User: The target is a lipid/polyisoprenoid-binding YceI-like domain-containing protein from Bdellovibrionales. The site lies mostly on strands, where lysines crowd among small nonpolar residues and a few acids, so a binder must accommodate both charge and exposed hydrocarbon.

Target: MKNFNSKLSVAAFAILFSLLSFSHSGQAQSVEVDVKLTPAGDFVAKTTDVKGQAFMKDNAVMAKDVVVSLKNLKTGIELRDKHTKKHLEVEKYPEVVLVKAVGKEGKGKGKIKLRGKEKVVEGTYKVSSDHKTLDASFPIQLSDFDITGINYMGVGVNDKVTVRIQLPLKELVATTKNSK

Starting nanobody: EVQLLESGGGEVQPGGSLRLSCAASGFTFSNYDMSWYRQAPGKQREWVSTIYYRGFTFYAESVKGRFTISRDNAKNTLYLQMSSLRAEDTAVYYCAKGDPDEVAFPGDEDGLDYWGQGTLVTVKP

This is the structural model for those sequences.
Amino acid sequence: MKNFNSKLSVAAFAILFSLLSFSHSGQAQSVEVDVKLTPAGDFVAKTTDVKGQAFMKDNAVMAKDVVVSLKNLKTGIELRDKHTKKHLEVEKYPEVVLVKAVGKEGKGKGKIKLRGKEKVVEGTYKVSSDHKTLDASFPIQLSDFDITGINYMGVGVNDKVTVRIQLPLKELVATTKNSK
Amino acid sequence: EVQLLESGGGEVQPGGSLRLSCAASGFTFSNYDMSWYRQAPGKQREWVSTIYYRGFTFYAESVKGRFTISRDNAKNTLYLQMSSLRAEDTAVYYCAKGDPDEVAFPGDEDGLDYWGQGTLVTVKP
């Protein structure tokens, strides 16, 4: 007999996220991936094809089902764009999904689906001064996703890359209580 | 094997305090998120509080300001300090272990893989 009881607590969070999913006008959304090469040739892979947002309540941030399309991923060199997309198998796995993420006090964790594999990653985040944007940073290991053997003209890609994501943020934090 | 053993339940008057403990074994306690849930007779199990392995905490609105979750990683023990207890806090209290391969929002049971046996808290009407 499976428990239906947890759905009432989850329903409160789910309703909140559903009601806020419409905010997309004028938002800054991006993913940048810092890629290190040995011995030289570091680059940043970038895309703005990001759908979704983060939410803030009780000084915590949460996100669900944030989708990053790899279709227009740019590395700064067209041949490298093509080579990178081939290694990521973008035709088979065109999207990266942040399935769920939760954070508080500038630290958090999230479950990422990339190239058909799901992994939990940990990172840090900052909220903008106007509370409308969240910037998160987290490392991933390419080998955790079976992405190996990448090189560009004989220069190998380090297994650890740093992902930086910017998302719109919807704040639901109540105002400071009045005290007597 | 994973074991979670709750203790510290009992009877208390309204406005009183109790501290629950959950002794954990069979895993590296400090690496895991831990939660408290409760179930009153005839009601659905409800989330009470979660502490993430990095130490940040979340509380259900019904207990916020009255309950404090904490952990002692050296003793492999999770705690719930309950104060200003009310009749509606009467329930069996369970501790639960997070699944390291999942991420769950506070109150989401899908991210939990093991549960304790429970300890009864009775707050007299």
């Amino acid at each position: 007999m499976k428990n239906f009881n947890s759905k009432l607590s989850v329903a409160a969070f789910a309703i909140l996220f559903s009601l806020l999913s419409f905010s997309h006008s004028g938002q800054a959304q991006s993913v940048e991936v810092d890629v290190k090469l040995t011995p030289a040739g570091d680059f940043v892979a970038k895309t703005t094809d990001v759908k979704g947002q983060a939410f803030m309540k009780d000084n915590a941030v949460m996100a669900k089902d944030v989708v990053v399309s790899l279709k227009n991923l740019k590395t700064g060199i067209e041949l490298r764009d093509k080579h990178t997309k081939k290694h990521l198998e973008v035709e088979k796995y065109p999207e990266v999904v942040l399935v769920k993420a939760v954070g508080k006090e500038g630290k958090g964790k999230g479950k990422i689906k990339l190239r058909g594999k799901e992994k939990v990653v940990e990172g840090t985040y900052k909220v903008s001064s106007d509370h409308k944007t969240l910037d998160a940073s987290f490392p991933i290991q390419l080998s955790d996703f079976d992405i190996t053997g990448i090189n560009y003209m004989g220069v190998g890609v380090n297994d650890k890359v740093t992902v930086r994501i910017q998302l719109p943020l919807k704040e639901l934090v109540a105002t400071t209580k009045n005290s007597k | 094997e994973v074991q979670l053993l709750e203790s510290g339940g009992g009877e208390v008057q309204p406005g009183g305090s109790l501290r629950l403990s959950c002794a954990a074994s069979g895993f590296t306690f400090s690496n895991y998120d831990m939660s408290w849930y409760r179930q009153a007779p005839g009601k659905q199990r409800e989330w009470v509080s979660t502490i993430y392995y990095r130490g940040f905490t979340f509380y259900a609105e019904s207990v916020k300001g009255r309950f404090t979750i904490s952990r002692d990683n050296a003793k492999n023990t999770l705690y719930l300090q309950m104060s200003s207890l009310r009749a509606e806090d009467t329930a069996v209290y369970y501790c639960a272990k997070g699944d390291p391969d999942e991420v769950a929002f506070p109150g989401d049971e899908d991210g939990l893989d093991y549960w304790g046996q429970g300890t009864l808290v009775t707050v007299k009407p």

How do they meet?

Advisor: All structures and binding changes here are computed, not measured. Numbering runs sequentially along each chain, without an antibody scheme. The binder's CDR2 lies against target V102, K104 and E122, while V103 and F105 in its CDR3 rest near target K100. Binder D33, E102 and D108 form salt bridges with target K109, K111 and K100, respectively. This design is our first running best.

User: Do T57→Y and E109→G together hurt or help binding?

Advisor: They hurt predicted binding badly. Binder T57 hydrogen-bonds through its backbone to target K104, while binder E109 has no steady partner. The variant has no reliable pose, and neither mutation can be blamed alone.

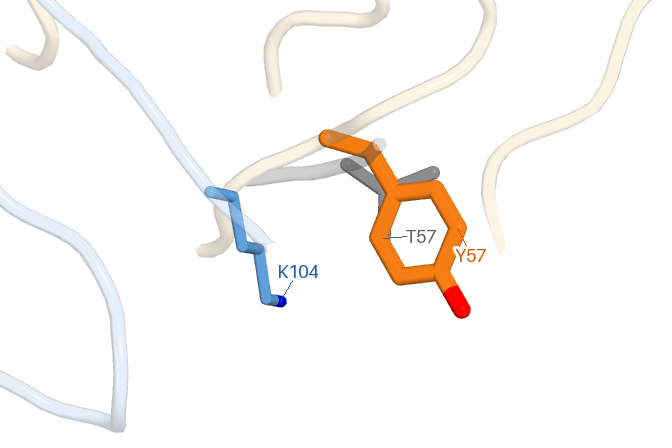
T57→Y beside target K104, with the old side chain gray, the new one orange and target residues blue. Only one of the repeated predictions is pictured each time, with dashes for its possible hydrogen bonds; the text goes by what most predictions agree on, which may be fewer bonds.

User: Would D108→M be a step forward or backward?

Advisor: A large step backward in predicted binding. Methionine cannot keep this CDR3 aspartate's salt bridge to target K100, and no convincing complex emerges. The charge may help position the loop.

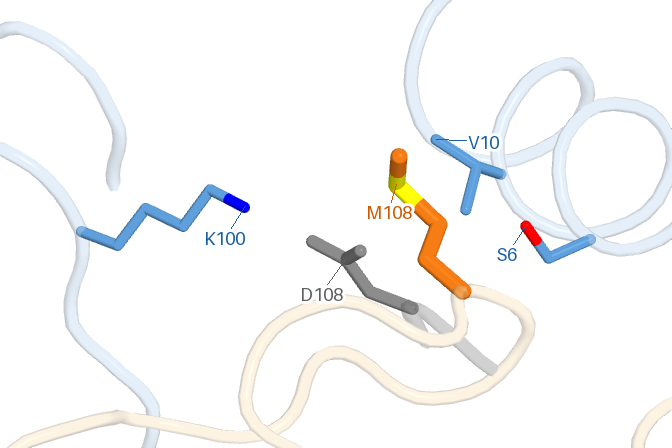
D108→M laid onto the earlier pose, with target S6, V10 and K100.

User: Summarise the binding consequence of Y53→R.

Advisor: Enhanced binding is predicted. The CDR2 tyrosine touches and hydrogen-bonds to target E122; arginine stays against it and forms a salt bridge, a plausible source of the gain. Nearby, binder R54 gains hydrogen bonds to the backbone of target G108 and G123, and its charge no longer sits close to target K107, which binder F56 now touches. This variant becomes the running best.

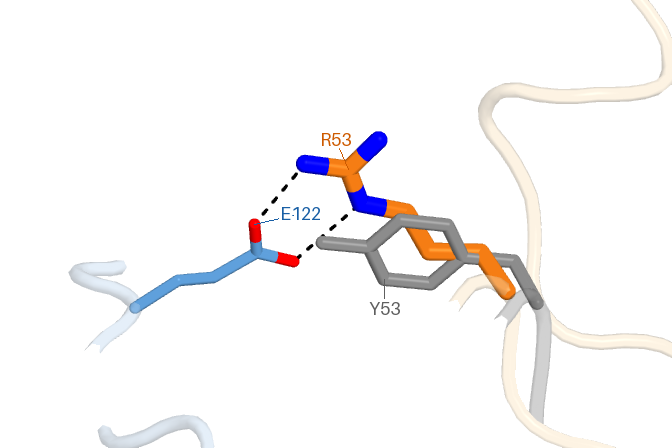
Y53→R with target E122.

User: I'm deciding whether to order G55→S with V103→F. Does it bind better or worse than the running best?

Advisor: Worse; predicted binding drops. Binder position 55 has no steady contact either way. At binder 103, phenylalanine picks up target A101 and V102 but gives up valine's contacts with K111 and V120. The ring may fit less well, although the serine could also matter.

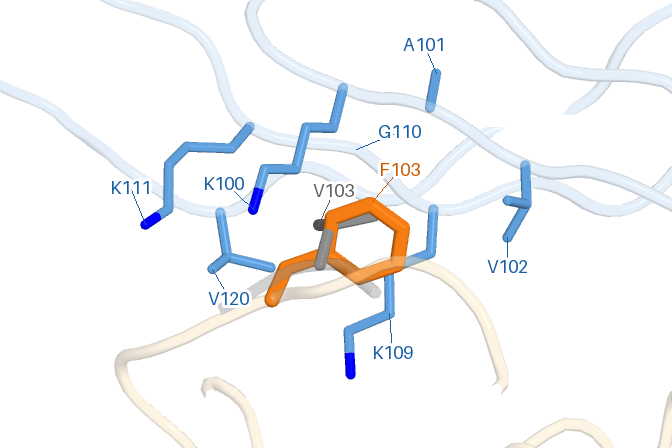
V103→F among target K100, A101, V102, K111 and V120.

User: Does P106→Y make the binder stickier?

Advisor: No, it is modelled as much less sticky. This CDR3 proline rests on target M62, and the tyrosine variant cannot be placed reliably. Proline restricts the backbone, so either a looser loop or the added bulk could be responsible.

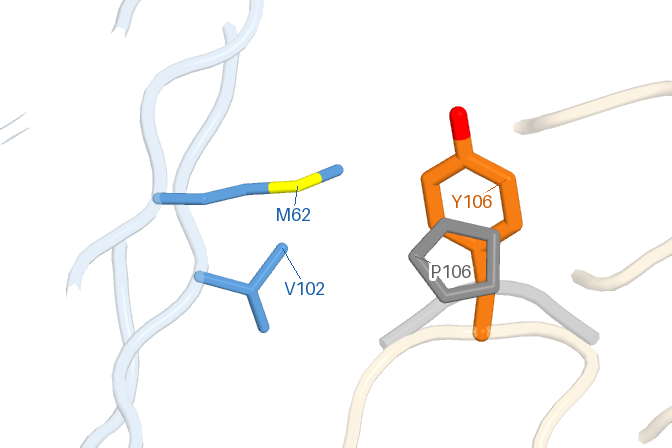
P106→Y laid onto the earlier pose, with target M62 and V102.

User: Say whether R54→S with F56→Y hurts or helps.

Advisor: The pair hurts predicted binding. Serine loses all of arginine's contacts, with target K107, G108, E122 and G123. Tyrosine adds a hydrogen bond to the backbone of target V102 and keeps G103 and K104, but leaves K107. The new bond apparently cannot offset the losses.

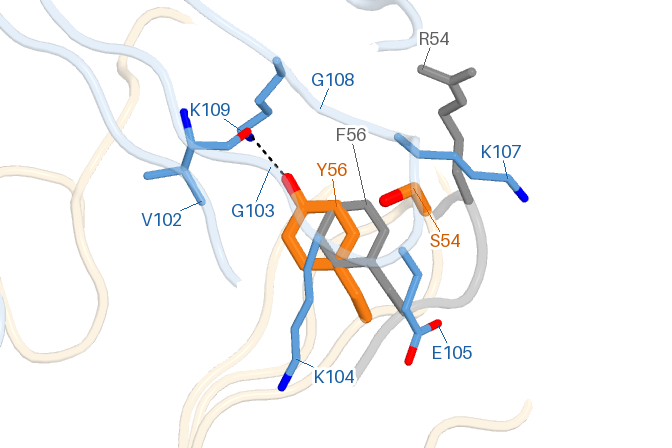
F56→Y and R54→S, with target V102, G103, K104, K107 and G108.

User: Would G107→T with D108→I be a step forward or backward?

Advisor: Backward; computed binding worsens. The salt bridge to target K100 disappears, and neither new residue finds a steady partner. The pose also shifts, bringing binder D33 near the like-charged target E122. This again suggests a use for the aspartate at 108, though replacing a flexible glycine may contribute.

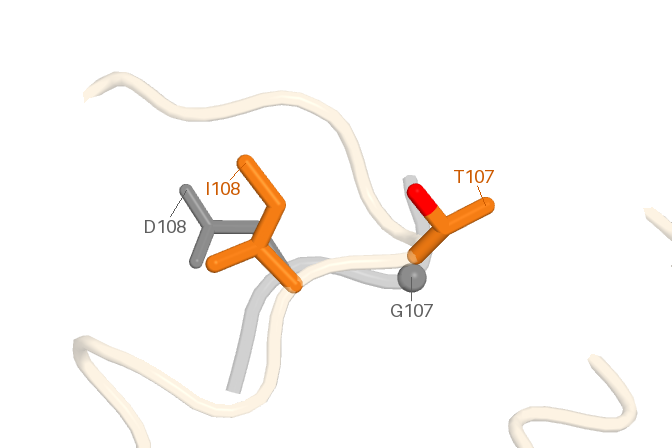
D108→I and G107→T, with the old binder laid onto the new pose and no target residue close enough to draw.

User: What is the binding consequence of R53→K?

Advisor: Reduced binding is expected. Lysine keeps the positive charge but only grazes target E122, losing the salt bridge. Arginine's longer reach and broad guanidinium group probably matter here.

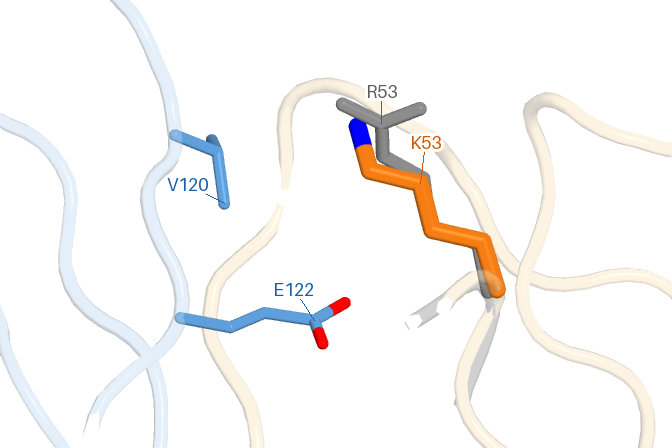
R53→K near target V120 and E122, with the old binder laid onto the new pose.

User: If I order V103→Y, should I expect better or worse binding?

Advisor: Far worse, by prediction. Valine nestles against target K100, K109, G110, K111 and V120, whereas the tyrosine variant has no dependable pose. Target G110 has no side chain, plausibly leaving a shallow hollow that suits valine better than an aromatic ring.

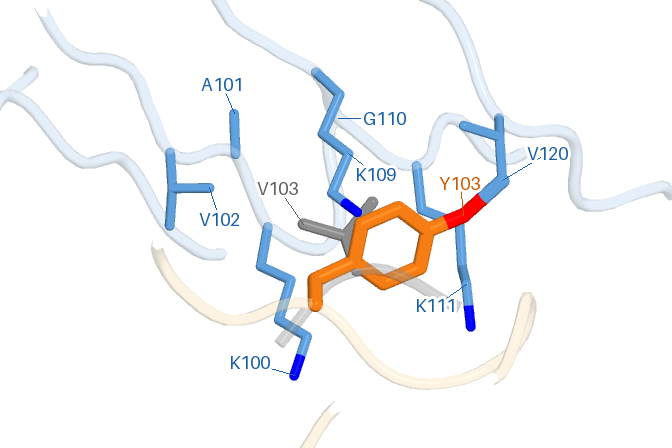
V103→Y among target K100, K109, G110, K111 and V120.

User: Do R54→V and E102→D make it stickier?

Advisor: No, it is predicted to be about equally sticky, so the running best still carries only Y53→R. Of arginine's partners, valine keeps just target E122, while aspartate preserves the salt bridge to target K111. Binder D33 and F56 gain packing against target K109 and V102, respectively, which may compensate.

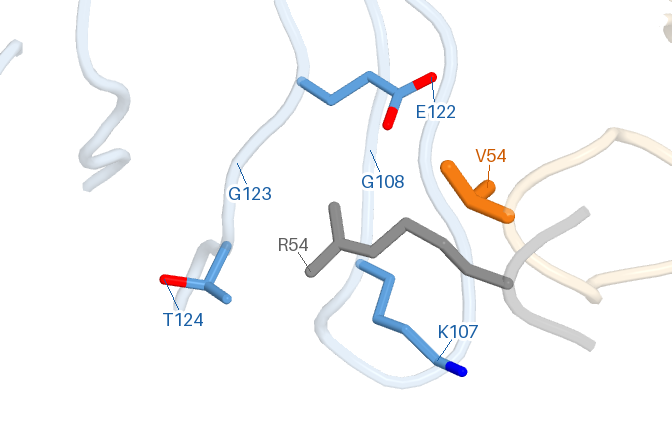
R54→V with target K107, G108, E122 and G123.

User: Do D101→E, V103→W and F105→G hurt or help?

Advisor: They hurt greatly in the prediction, leaving no trustworthy pose. Binder D101 only brushes the target, but V103 is closely surrounded, and F105 lies on target M62, K64 and K100. Crowding at binder 103 and losing the ring at 105 are both plausible causes, inseparable here.

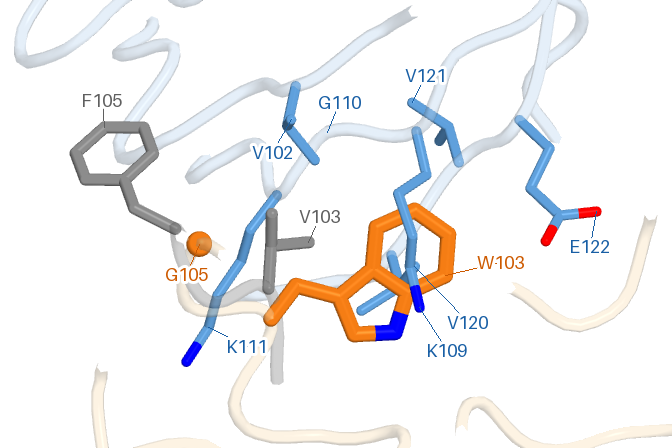
V103→W and F105→G laid onto the earlier pose, with target V102, K109, G110, K111 and V120.

User: Would R54→Q, F56→V and E102→P move this binder forward or backward?

Advisor: Far backward in modelled binding. Together they replace arginine's hydrogen-bonding group, the ring lying across target G103, K104 and K107, and the acid paired with target K111. With no reliable new pose, the loss cannot be divided among them.

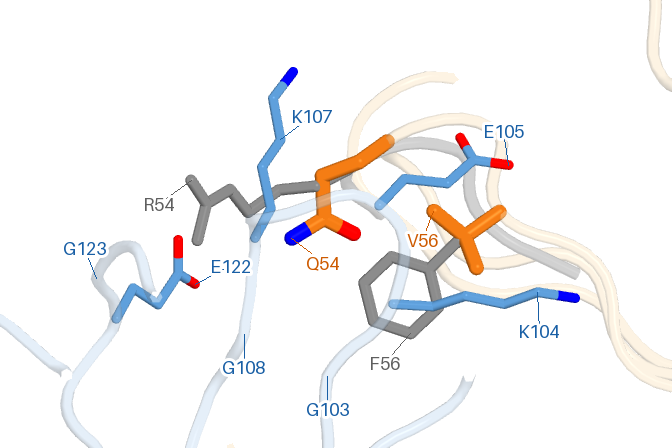
F56→V and R54→Q, with target G103, K104, K107, G108 and E122.

User: Summarise what F56→K does to binding.

Advisor: Predicted binding is reduced. Lysine keeps contact with target K107 but loses G103 and K104. The pose shifts, taking binder Y52 off target V102 and putting binder D33 near target E122. A flat, neutral ring seems better suited to this lysine-lined patch than another flexible cation.

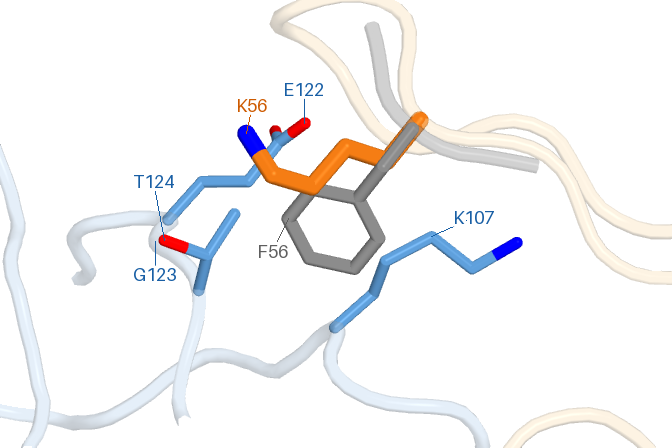
F56→K near target K107 and E122, with the old binder laid onto the new pose.

User: I'm considering ordering R54→L with E102→A. Better or worse than the running best?

Advisor: Better; predicted binding improves, and both mutations carry forward. Leucine gives up arginine's hydrogen bonds but fits against target K107, G108 and E122, and its backbone hydrogen-bonds to K107. Binder F56 also reaches target V102. Alanine loses the salt bridge to target K111 and makes only glancing contact. Neutral packing beside a lysine could explain the gain, but neither mutation appears alone.

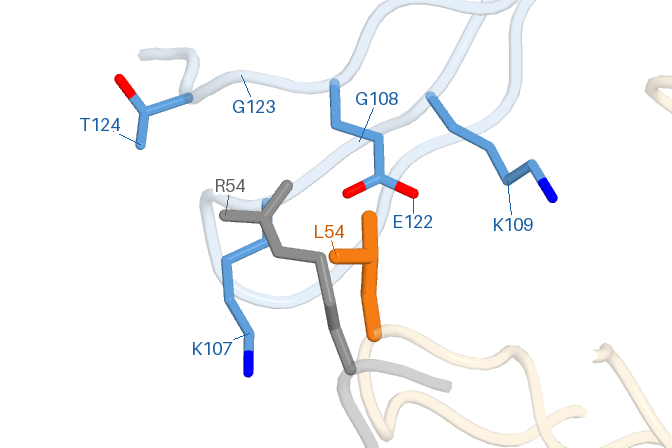
R54→L with target K107, G108 and E122.

User: Do Y32→S, A102→D and G111→A make it stickier?

Advisor: Yes, it is predicted to be stickier and becomes the running best. Aspartate restores the salt bridge to target K111, while binder D101 loses a backbone hydrogen bond to that lysine and binder V103 leaves target K109. Binder positions 32 and 111 have no steady contact before or after. The bridge may help, but contacts cannot reveal what those two mutations contribute.

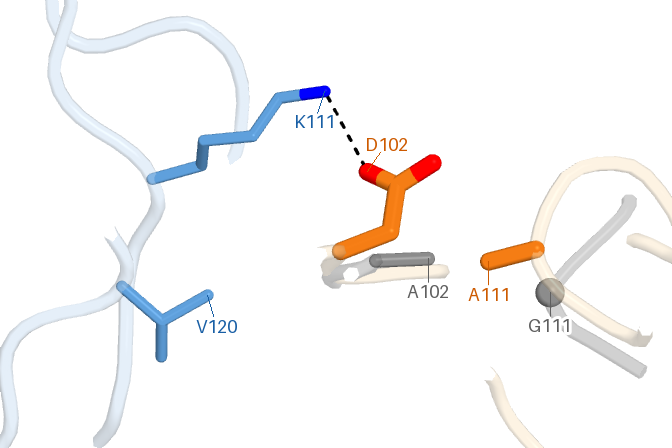
A102→D and G111→A, with target K111 and V120.

User: Which design is best overall?

Advisor: The one carrying Y32→S, Y53→R, R54→L, E102→D and G111→A relative to the start. It is predicted to bind far better than the starting nanobody, with a confidently modelled interface.

Its sequence: EVQLLESGGGEVQPGGSLRLSCAASGFTFSNSDMSWYRQAPGKQREWVSTIYRLGFTFYAESVKGRFTISRDNAKNTLYLQMSSLRAEDTAVYYCAKGDPDDVAFPGDEDALDYWGQGTLVTVKP

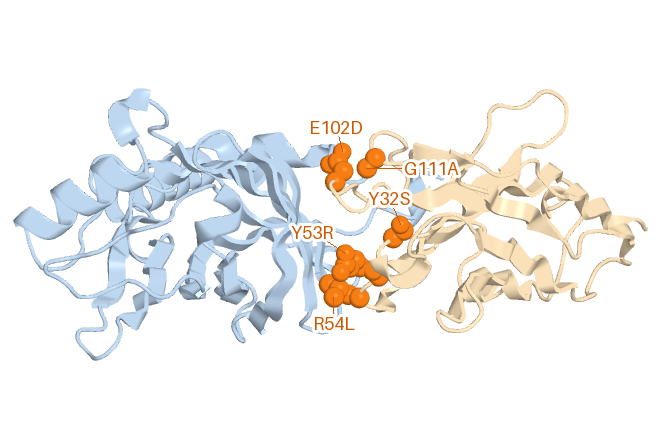
The final complex, with the target pale blue, the binder pale orange and side chains that differ from the start as orange spheres.

User: What does this target want from a binder?

Advisor: The predictions favor nonpolar packing among the lysines, with charges placed where they reach a partner. In CDR2, that means arginine at 53 for target E122, the only gain traced to a single mutation, and phenylalanine at 56 over target V102 to K104. Leucine fits at binder 54, though its evidence comes from a paired change. Binder Y52 and F58 add aromatic contact and D33 pairs with target K109, but these are never varied.

In CDR3, the predictions favor compact valine at 103 and proline at 106, with F105 also lying on target M62. Aspartate at binder 102 pairs with target K111, although an acid there is not indispensable. Binder D108 seems worth keeping, since both variants replacing it fare worse, even though its salt bridge is not among the final contacts. The predictions argue against aromatic bulk at binder 103, tyrosine at 106, and lysine at 53 or 56.